Scientist: The target is a DUF4426 domain-containing protein from Gammaproteobacteria.

Target sequence: MSKFFLVNLIASIMLFSLPSQAEQKAQLGNYEVHYVAFNSTFIPAEVAKIYGLQRSRYNGLINITVLDSKSANKTPVAVNISGTARNLIGNQKNLEFKEIREGESIYYIAELRHSNEETFRFKLTIDDGKSQQLLEFQQKFYVD

Starting minibinder sequence: MSEEELEREVNEEIKKFLKKHPEYDEKELRKEFKEYAEKNGGLETLIQILRVLNGLANEAEKQQ

Backbone model:
Amino acid sequence: MSKFFLVNLIASIMLFSLPSQAEQKAQLGNYEVHYVAFNSTFIPAEVAKIYGLQRSRYNGLINITVLDSKSANKTPVAVNISGTARNLIGNQKNLEFKEIREGESIYYIAELRHSNEETFRFKLTIDDGKSQQLLEFQQKFYVD
Amino acid sequence: MSEEELEREVNEEIKKFLKKHPEYDEKELRKEFKEYAEKNGGLETLIQILRVLNGLANEAEKQQ
């Protein structure tokens, strides 16, 4: 009896455990900044070719999206993004962001070469021409 | 947002992607997305990724 109840409870907990973390975003000044990283192999080959992105198990992508948090619809904002990724051993890489517009959406995509289970600390400057905001986050990358 | 709503939204975004890219192995792609979500912030992170992927794919289609 109790084992069956515990198994059902564990299954329910496992369903909730996947979304236990908050969405990756930060409030920076008047902006809501969304940041996400993923493997370049998620991009279809045809799409990667069009944008000059390299598909590789050793190449990660970082997307930054900047939204005006004061607007009712969180309108996308065009910005200049620059910055670095530093691994835990201290090796630093400069990031180059490409701006890609789809409808009203604005994506900022950078590539980052990595090893399996390599962790980087990101320091990104987001500049709207009037002020600068610093975005810092950490991301672990996998080679599978 | 509930877990069930997140799962439905994720499934809808994956269906949109695969409809335009039928050359992809659906089972392998869904497995990789699930494994990624388990390691990286769950379904809320996966939804962000899928929206980026679908947006990039939509814009690339217009440039073809």
């Amino acid at each position: 009896m109790s084992k069956f109840f515990l198994v059902n409870l564990i299954a329910s907990i496992m369903l909730f455990s996947l979304p236990s973390q908050a969405e990756q975003k930060a409030q920076l000044g008047n902006y809501e900044v969304h940041y996400v990283a993923f493997n370049s192999t998620f991009i279809p080959a045809e799409v990667a070719k069009i944008y000059g992105l390299q598909r590789s198990r050793y190449n990660g992508l970082i997307n930054i999206t900047v939204l005006d948090s004061k607007s009712a619809n969180k309108t996308p904002v065009a910005v200049n993004i620059s910055g670095t990724a530093r691994n835990l051993i201290g090796n630093q890489k400069n990031l180059e962001f490409k701006e890609i517009r789809e409808g009203e959406s604005i994506y900022y995509i950078a590539e980052l070469r990595h090893s399996n289970e390599e962790t980087f600390r990101f320091k990104l400057t987001i500049d709207d021409g009037k002020s600068q905001q610093l975005l810092e986050f950490q991301q672990k990358f996998y080679v599978d | 947002m509930s877990e069930e709503e997140l799962e439905r939204e994720v499934n809808e975004e994956i269906k949109k992607f695969l409809k335009k890219h039928p050359e992809y192995d659906e089972k392998e792609l869904r497995k990789e997305f699930k494994e990624y979500a388990e390691k990286n912030g769950g379904l809320e992170t996966l939804i962000q990724i899928l929206r980026v992927l679908n947006g990039l794919a939509n814009e690339a289609e217009k440039q073809q």

Colleague: Every structure and binding outcome here is predicted rather than measured.

Scientist: What happens to affinity when A37Y+L56V is introduced into the binder?

Colleague: Predicted affinity falls. In the binder's third helix, Leu56 rests against target Tyr51, Ile100 and Tyr107. The shorter valine keeps the backbone hydrogen bond to Tyr51 but loses the packing against it. That may be the cost, though binder position 37, without steady contact either way, could contribute.

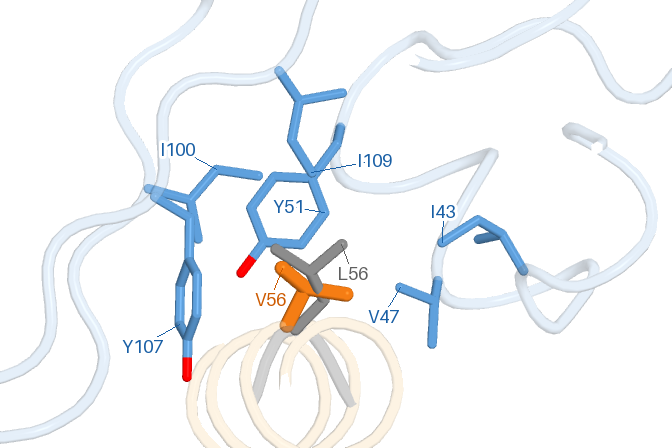
L56V near target Tyr51, Ile100 and Tyr107, with the old side chain gray, the new orange and target residues blue. In every panel, a dashed line is a polar contact in that particular model; the text goes by what most predictions agree on, which may be fewer bonds.

Scientist: Might K39A+Q48Y bind more poorly?

Colleague: Yes, poorer binding is expected. Binder Tyr48 keeps the contact with target Val36, adds His34 and hydrogen-bonds to Thr65. However, alanine gives up binder Lys39's packing against target Tyr142, which may outweigh those gains.

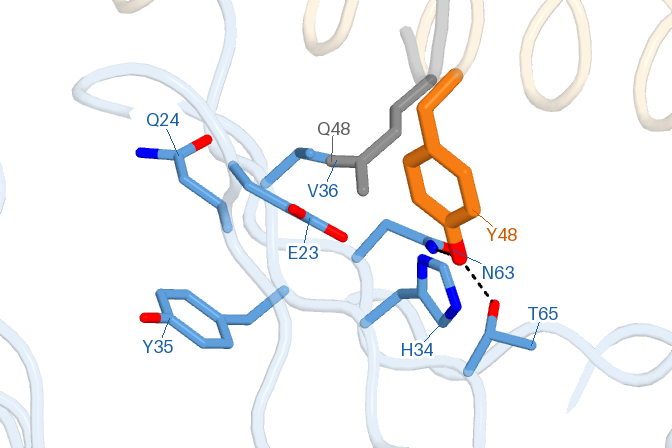
Q48Y near target His34, Val36 and Thr65.

Scientist: If you tried G42L+L43F, what would you anticipate?

Colleague: A decline in predicted binding. Binder Leu42, in a loop, only grazes target Ala22, and binder Phe43 finds no steady partner. Elsewhere, binder Glu32 gains contacts, but binder Phe17 and His21 lose target Pro44, and binder Leu53 loses target Phe38. The added bulk may shift how the binder sits.

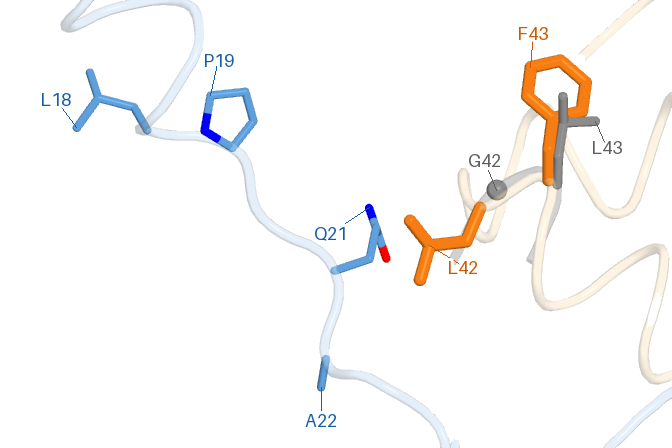
G42L+L43F near target Pro19, Gln21 and Ala22.

Scientist: What does Q48R+Q64E do to affinity?

Colleague: Predicted affinity holds steady, so the starting design remains the current lead. Binder Arg48 keeps target Val36, reaches Gln24 and hydrogen-bonds to His34. At the binder's tail, Glu64 loses target Ile50 and sits near the like-charged Glu46. Gain and loss may cancel.

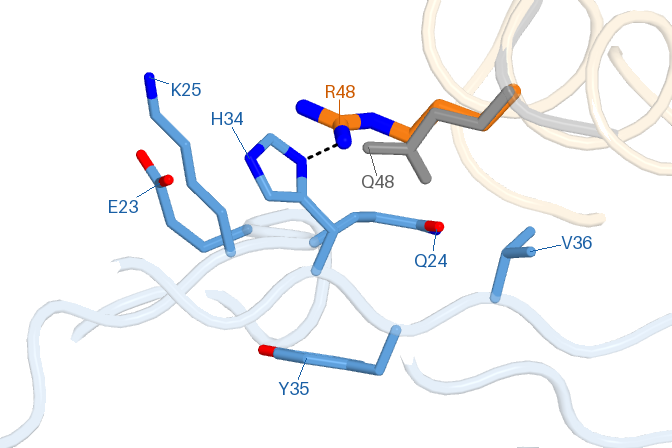
Q48R near target Gln24, His34 and Val36.

Scientist: Might F33E+G42N weaken binding?

Colleague: Yes, far poorer binding is expected. Phe33, in the binder's second helix, lies against target Phe42, and glutamate loses that aromatic contact. This seems the likelier cause, although the binder also trades a flexible loop glycine for an asparagine that merely brushes the target.

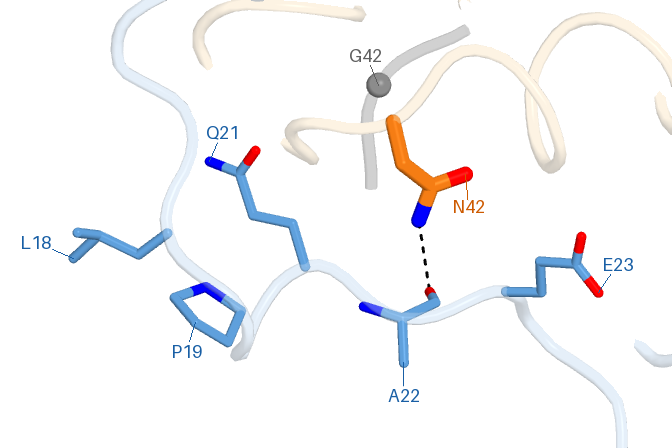
G42N near target Gln21, Ala22 and Glu23.

Scientist: What would you anticipate from G41R+N58E?

Colleague: A large predicted decline. Binder Asn58 touches target Glu102, so glutamate there brings two negative charges together. Repulsion is plausible, as is strain from replacing the loop glycine. Binder Arg41 reaches target Pro19 and binder Lys62 forms a salt bridge with Glu102, without rescuing the variant.

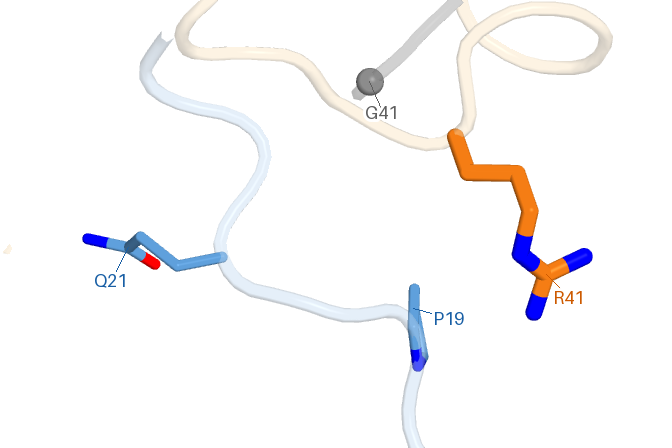
G41R near target Pro19 and Gln21.

Scientist: What happens to affinity with Q48F+L56A?

Colleague: Predicted affinity falls sharply, and no reliable binding arrangement emerges, so the new contacts are unknown. Alanine may be too small for the hydrophobic patch that binder Leu56 covers, but its effect cannot be separated from that of Q48F.

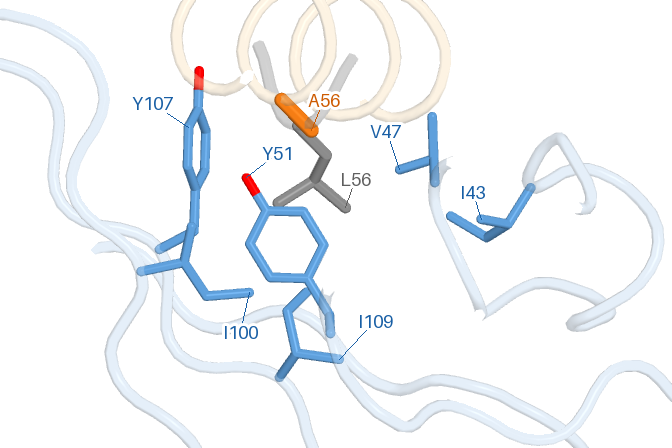
L56A laid onto the current lead's pose, near target Tyr51, Ile100 and Tyr107.

Scientist: Might F33G+L56R bind more poorly?

Colleague: Yes, much poorer binding is expected, and the binder's placement is again uncertain. Glycine removes the ring that meets target Phe42 and can loosen a helix, while arginine brings charge to a hydrophobic patch. Either could be responsible.

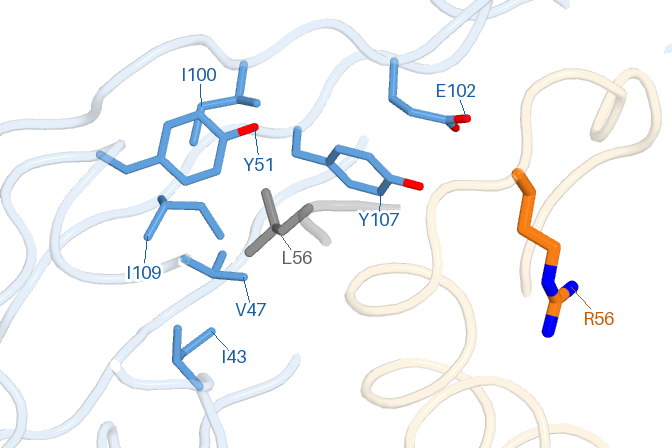
L56R laid onto the current lead's pose, near target Tyr51, Ile100 and Tyr107.

Scientist: If you tried L6V+K62Q, what would you expect?

Colleague: A decline in predicted binding. Position 6, in the binder's first helix, has no steady contact before or after, and binder Gln62 loses only a faint touch on target Glu102 and Gly103. The contacts don't readily explain this round.

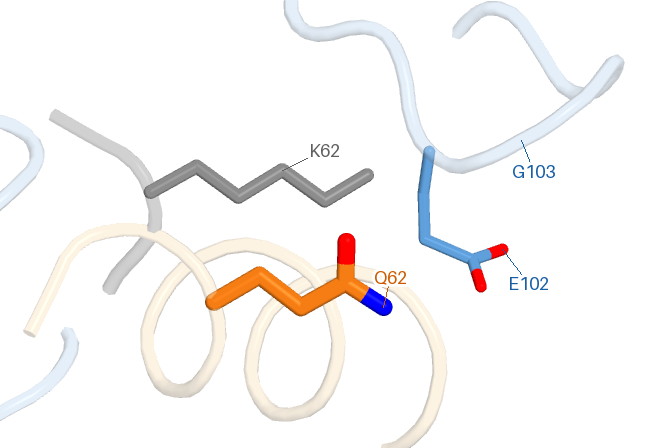
K62Q near target Glu102 and Gly103.

Scientist: How does affinity respond to F33V+L56V?

Colleague: It is predicted to fall. Binder Val33 no longer reaches target Phe42, and binder Val56 again loses the packing against target Tyr51. Both substitutions stay hydrophobic, which suggests that reach and shape matter too.

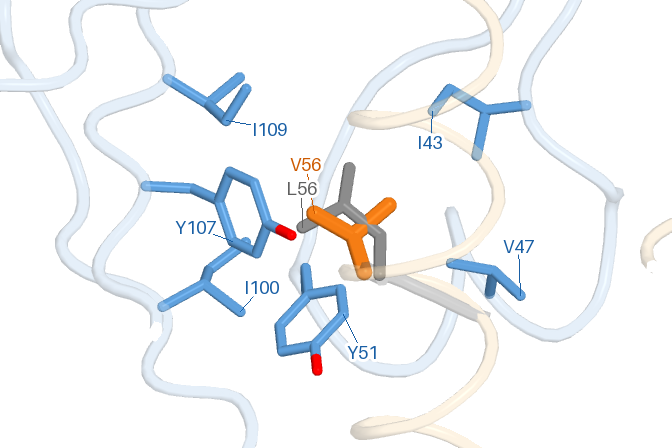
L56V near target Tyr51, Ile100 and Tyr107.

Scientist: Might E3P+A37K be a poorer binder?

Colleague: Yes, that is the prediction. Proline removes binder Glu3's contact with target Phe16, and binder Lys37 gains none. Both rounds that enlarge binder Ala37 fare worse, so a small residue may suit it, though neither isolates the effect.

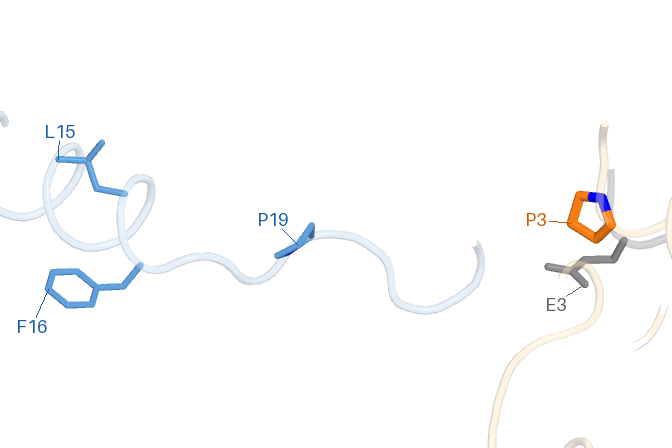
E3P near target Leu15, Phe16 and Pro19.

Scientist: What outcome would you anticipate for H21Y+E32Q?

Colleague: An improvement in predicted binding, making this the current lead. In a binder loop, Tyr21 lies against target Pro44 as histidine does, perhaps covering it better with its larger ring. Binder position 32 sheds a charge but still only skims target Phe42. The contacts don't reveal which substitution helps.

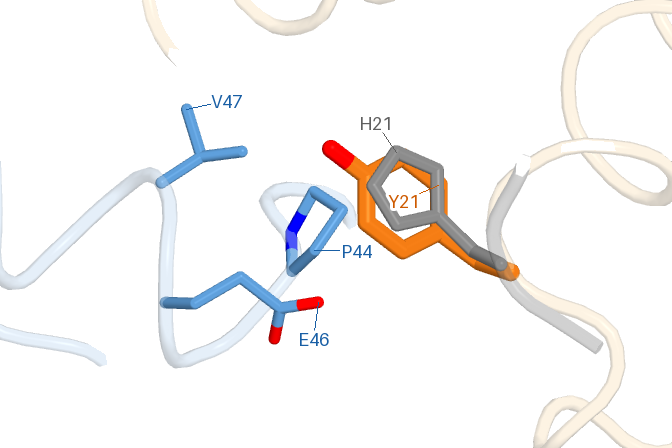
H21Y near target Pro44, Glu46 and Val47.

Scientist: What happens to affinity when N40Q+I49A is added?

Colleague: Predicted affinity rises, and both substitutions are carried forward. The binder's longer Gln40 keeps the hydrogen bond to target Gln139 and adds one to the Lys140 backbone. Binder Ala49 retains target Phe38 but loses Val36. Its smaller size may let the helix settle differently: binder Thr45 and Gln48 gain hydrogen bonds to the target backbone at Ala22 and Tyr35, while binder Leu53 and Leu56 lose packing against target Phe38 and Tyr51, respectively. Neither substitution can take sole credit.

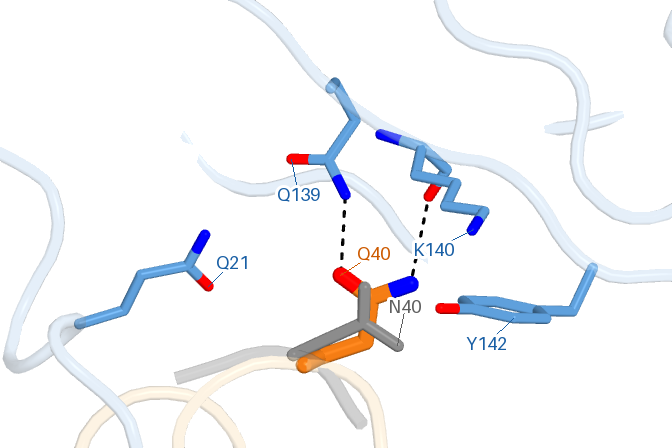
N40Q near target Gln139, Lys140 and Tyr142.

Scientist: Might V52F+Q63R bind more poorly than this lead?

Colleague: Yes, poorer binding is expected. Binder Phe52 keeps target Phe38, Asn63 and Tyr107 and adds Ile109, while binder Arg63 settles against target Ile50 and Tyr51. But binder Leu53 loses target Phe42, and binder Leu56 trades target Tyr107 for Tyr51. The larger ring may displace its neighbours.

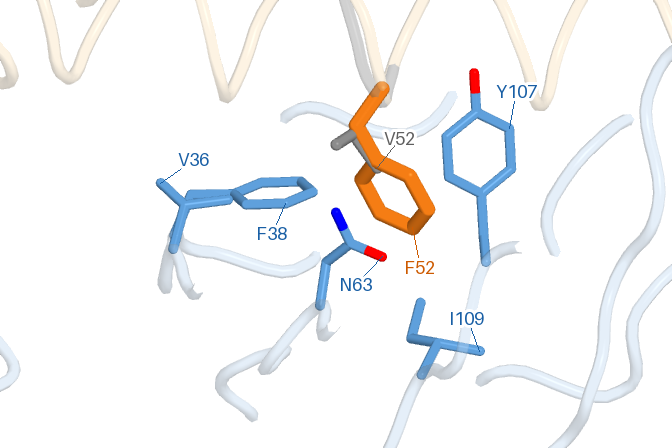
V52F near target Phe38, Tyr107 and Ile109.

Scientist: If you tried Y21L+L56S, what would you anticipate?

Colleague: A steep predicted decline, with no dependable model of the complex. Small, polar serine probably cannot replace binder Leu56 against target Ile100, Tyr107 and Ile109. The binder also loses the ring that meets target Pro44 and Glu46, so the blame may be shared.

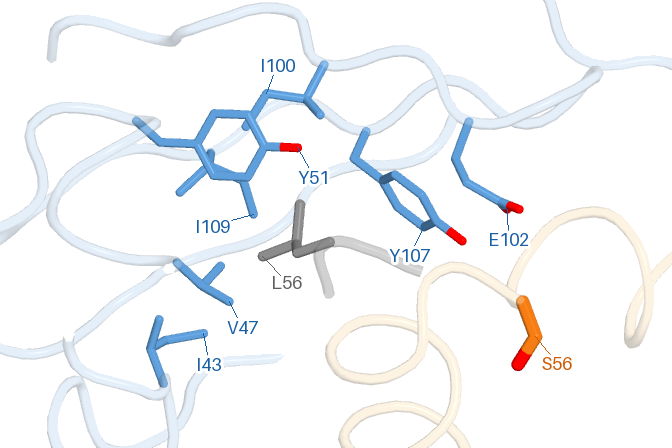
L56S laid onto the current lead's pose, near target Ile100, Tyr107 and Ile109.

Scientist: What does F17L+Y24W do to affinity?

Colleague: Predicted affinity stays about level, and the current lead stands. Binder Leu17 loses target Pro44, and binder Ala60 loses target Ile50, but binder Trp24 keeps tyrosine's contact with Pro44. The remaining rings may cover that proline well enough.

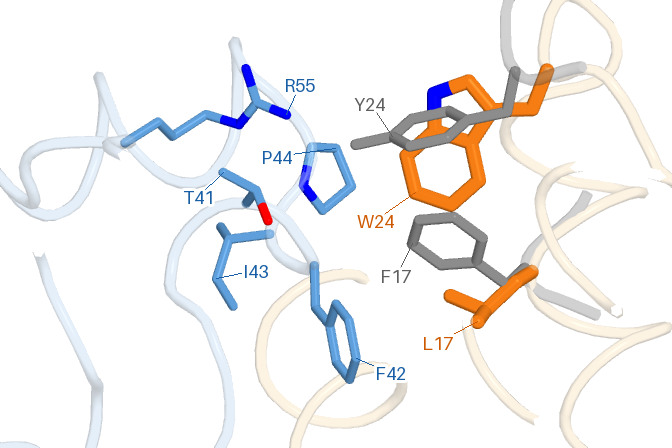
F17L+Y24W near target Phe42, Pro44 and Arg55.

Scientist: Might K39W+N58K weaken binding?

Colleague: Yes, weaker binding is expected. Binder Trp39 meets target Tyr142 as lysine does, binder Lys58 and Lys62 gain salt bridges to target Glu102, and binder Tyr24 hydrogen-bonds to the target's Phe42 backbone. These contacts don't explain the decline, though exposed salt bridges often add little.

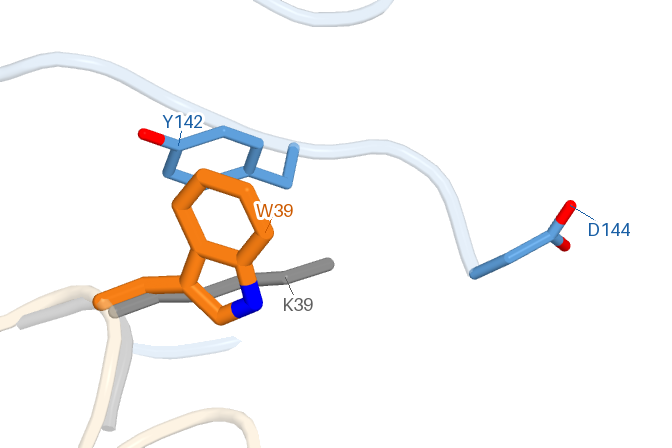
K39W near target Tyr142 and Asp144.

Scientist: Which design comes out best overall?

Colleague: The one carrying H21Y+E32Q+N40Q+I49A. It is predicted to bind far better than the start, with a confidently modelled interface.

Final sequence: MSEEELEREVNEEIKKFLKKYPEYDEKELRKQFKEYAEKQGGLETLIQALRVLNGLANEAEKQQ

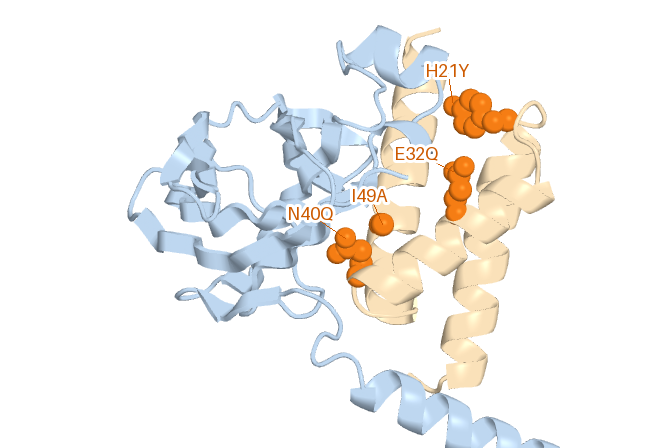
The final complex, with the target pale blue, the binder pale orange and the H21Y+E32Q+N40Q+I49A side chains as orange spheres.

Scientist: So what does this target want from a binder?

Colleague: The predictions favor a closely fitted hydrophobic centre. That means aromatic binder Phe33 and Tyr36 against target Phe42, compact binder Ala49 and Val52 against target Phe38, and binder Leu53 against target Phe42 and Ile43. Binder Leu56 covers target Ile100, Tyr107 and Ile109, while the small binder Ala60 fits against target Val47, Ile50 and Tyr51.

Around that centre, they favor rings at binder positions 21 and 24 over target Pro44, Lys39 beside target Tyr142, and polar Gln40, Thr45 and Gln48 hydrogen-bonding to the target backbone.

They discourage shrinking or charging binder Phe33 and Leu56, enlarging Val52 or Ala37, replacing the loop glycines 41 and 42, and adding negative charge beside target Glu102. Because the substitutions come in pairs, each of these preferences remains an inference.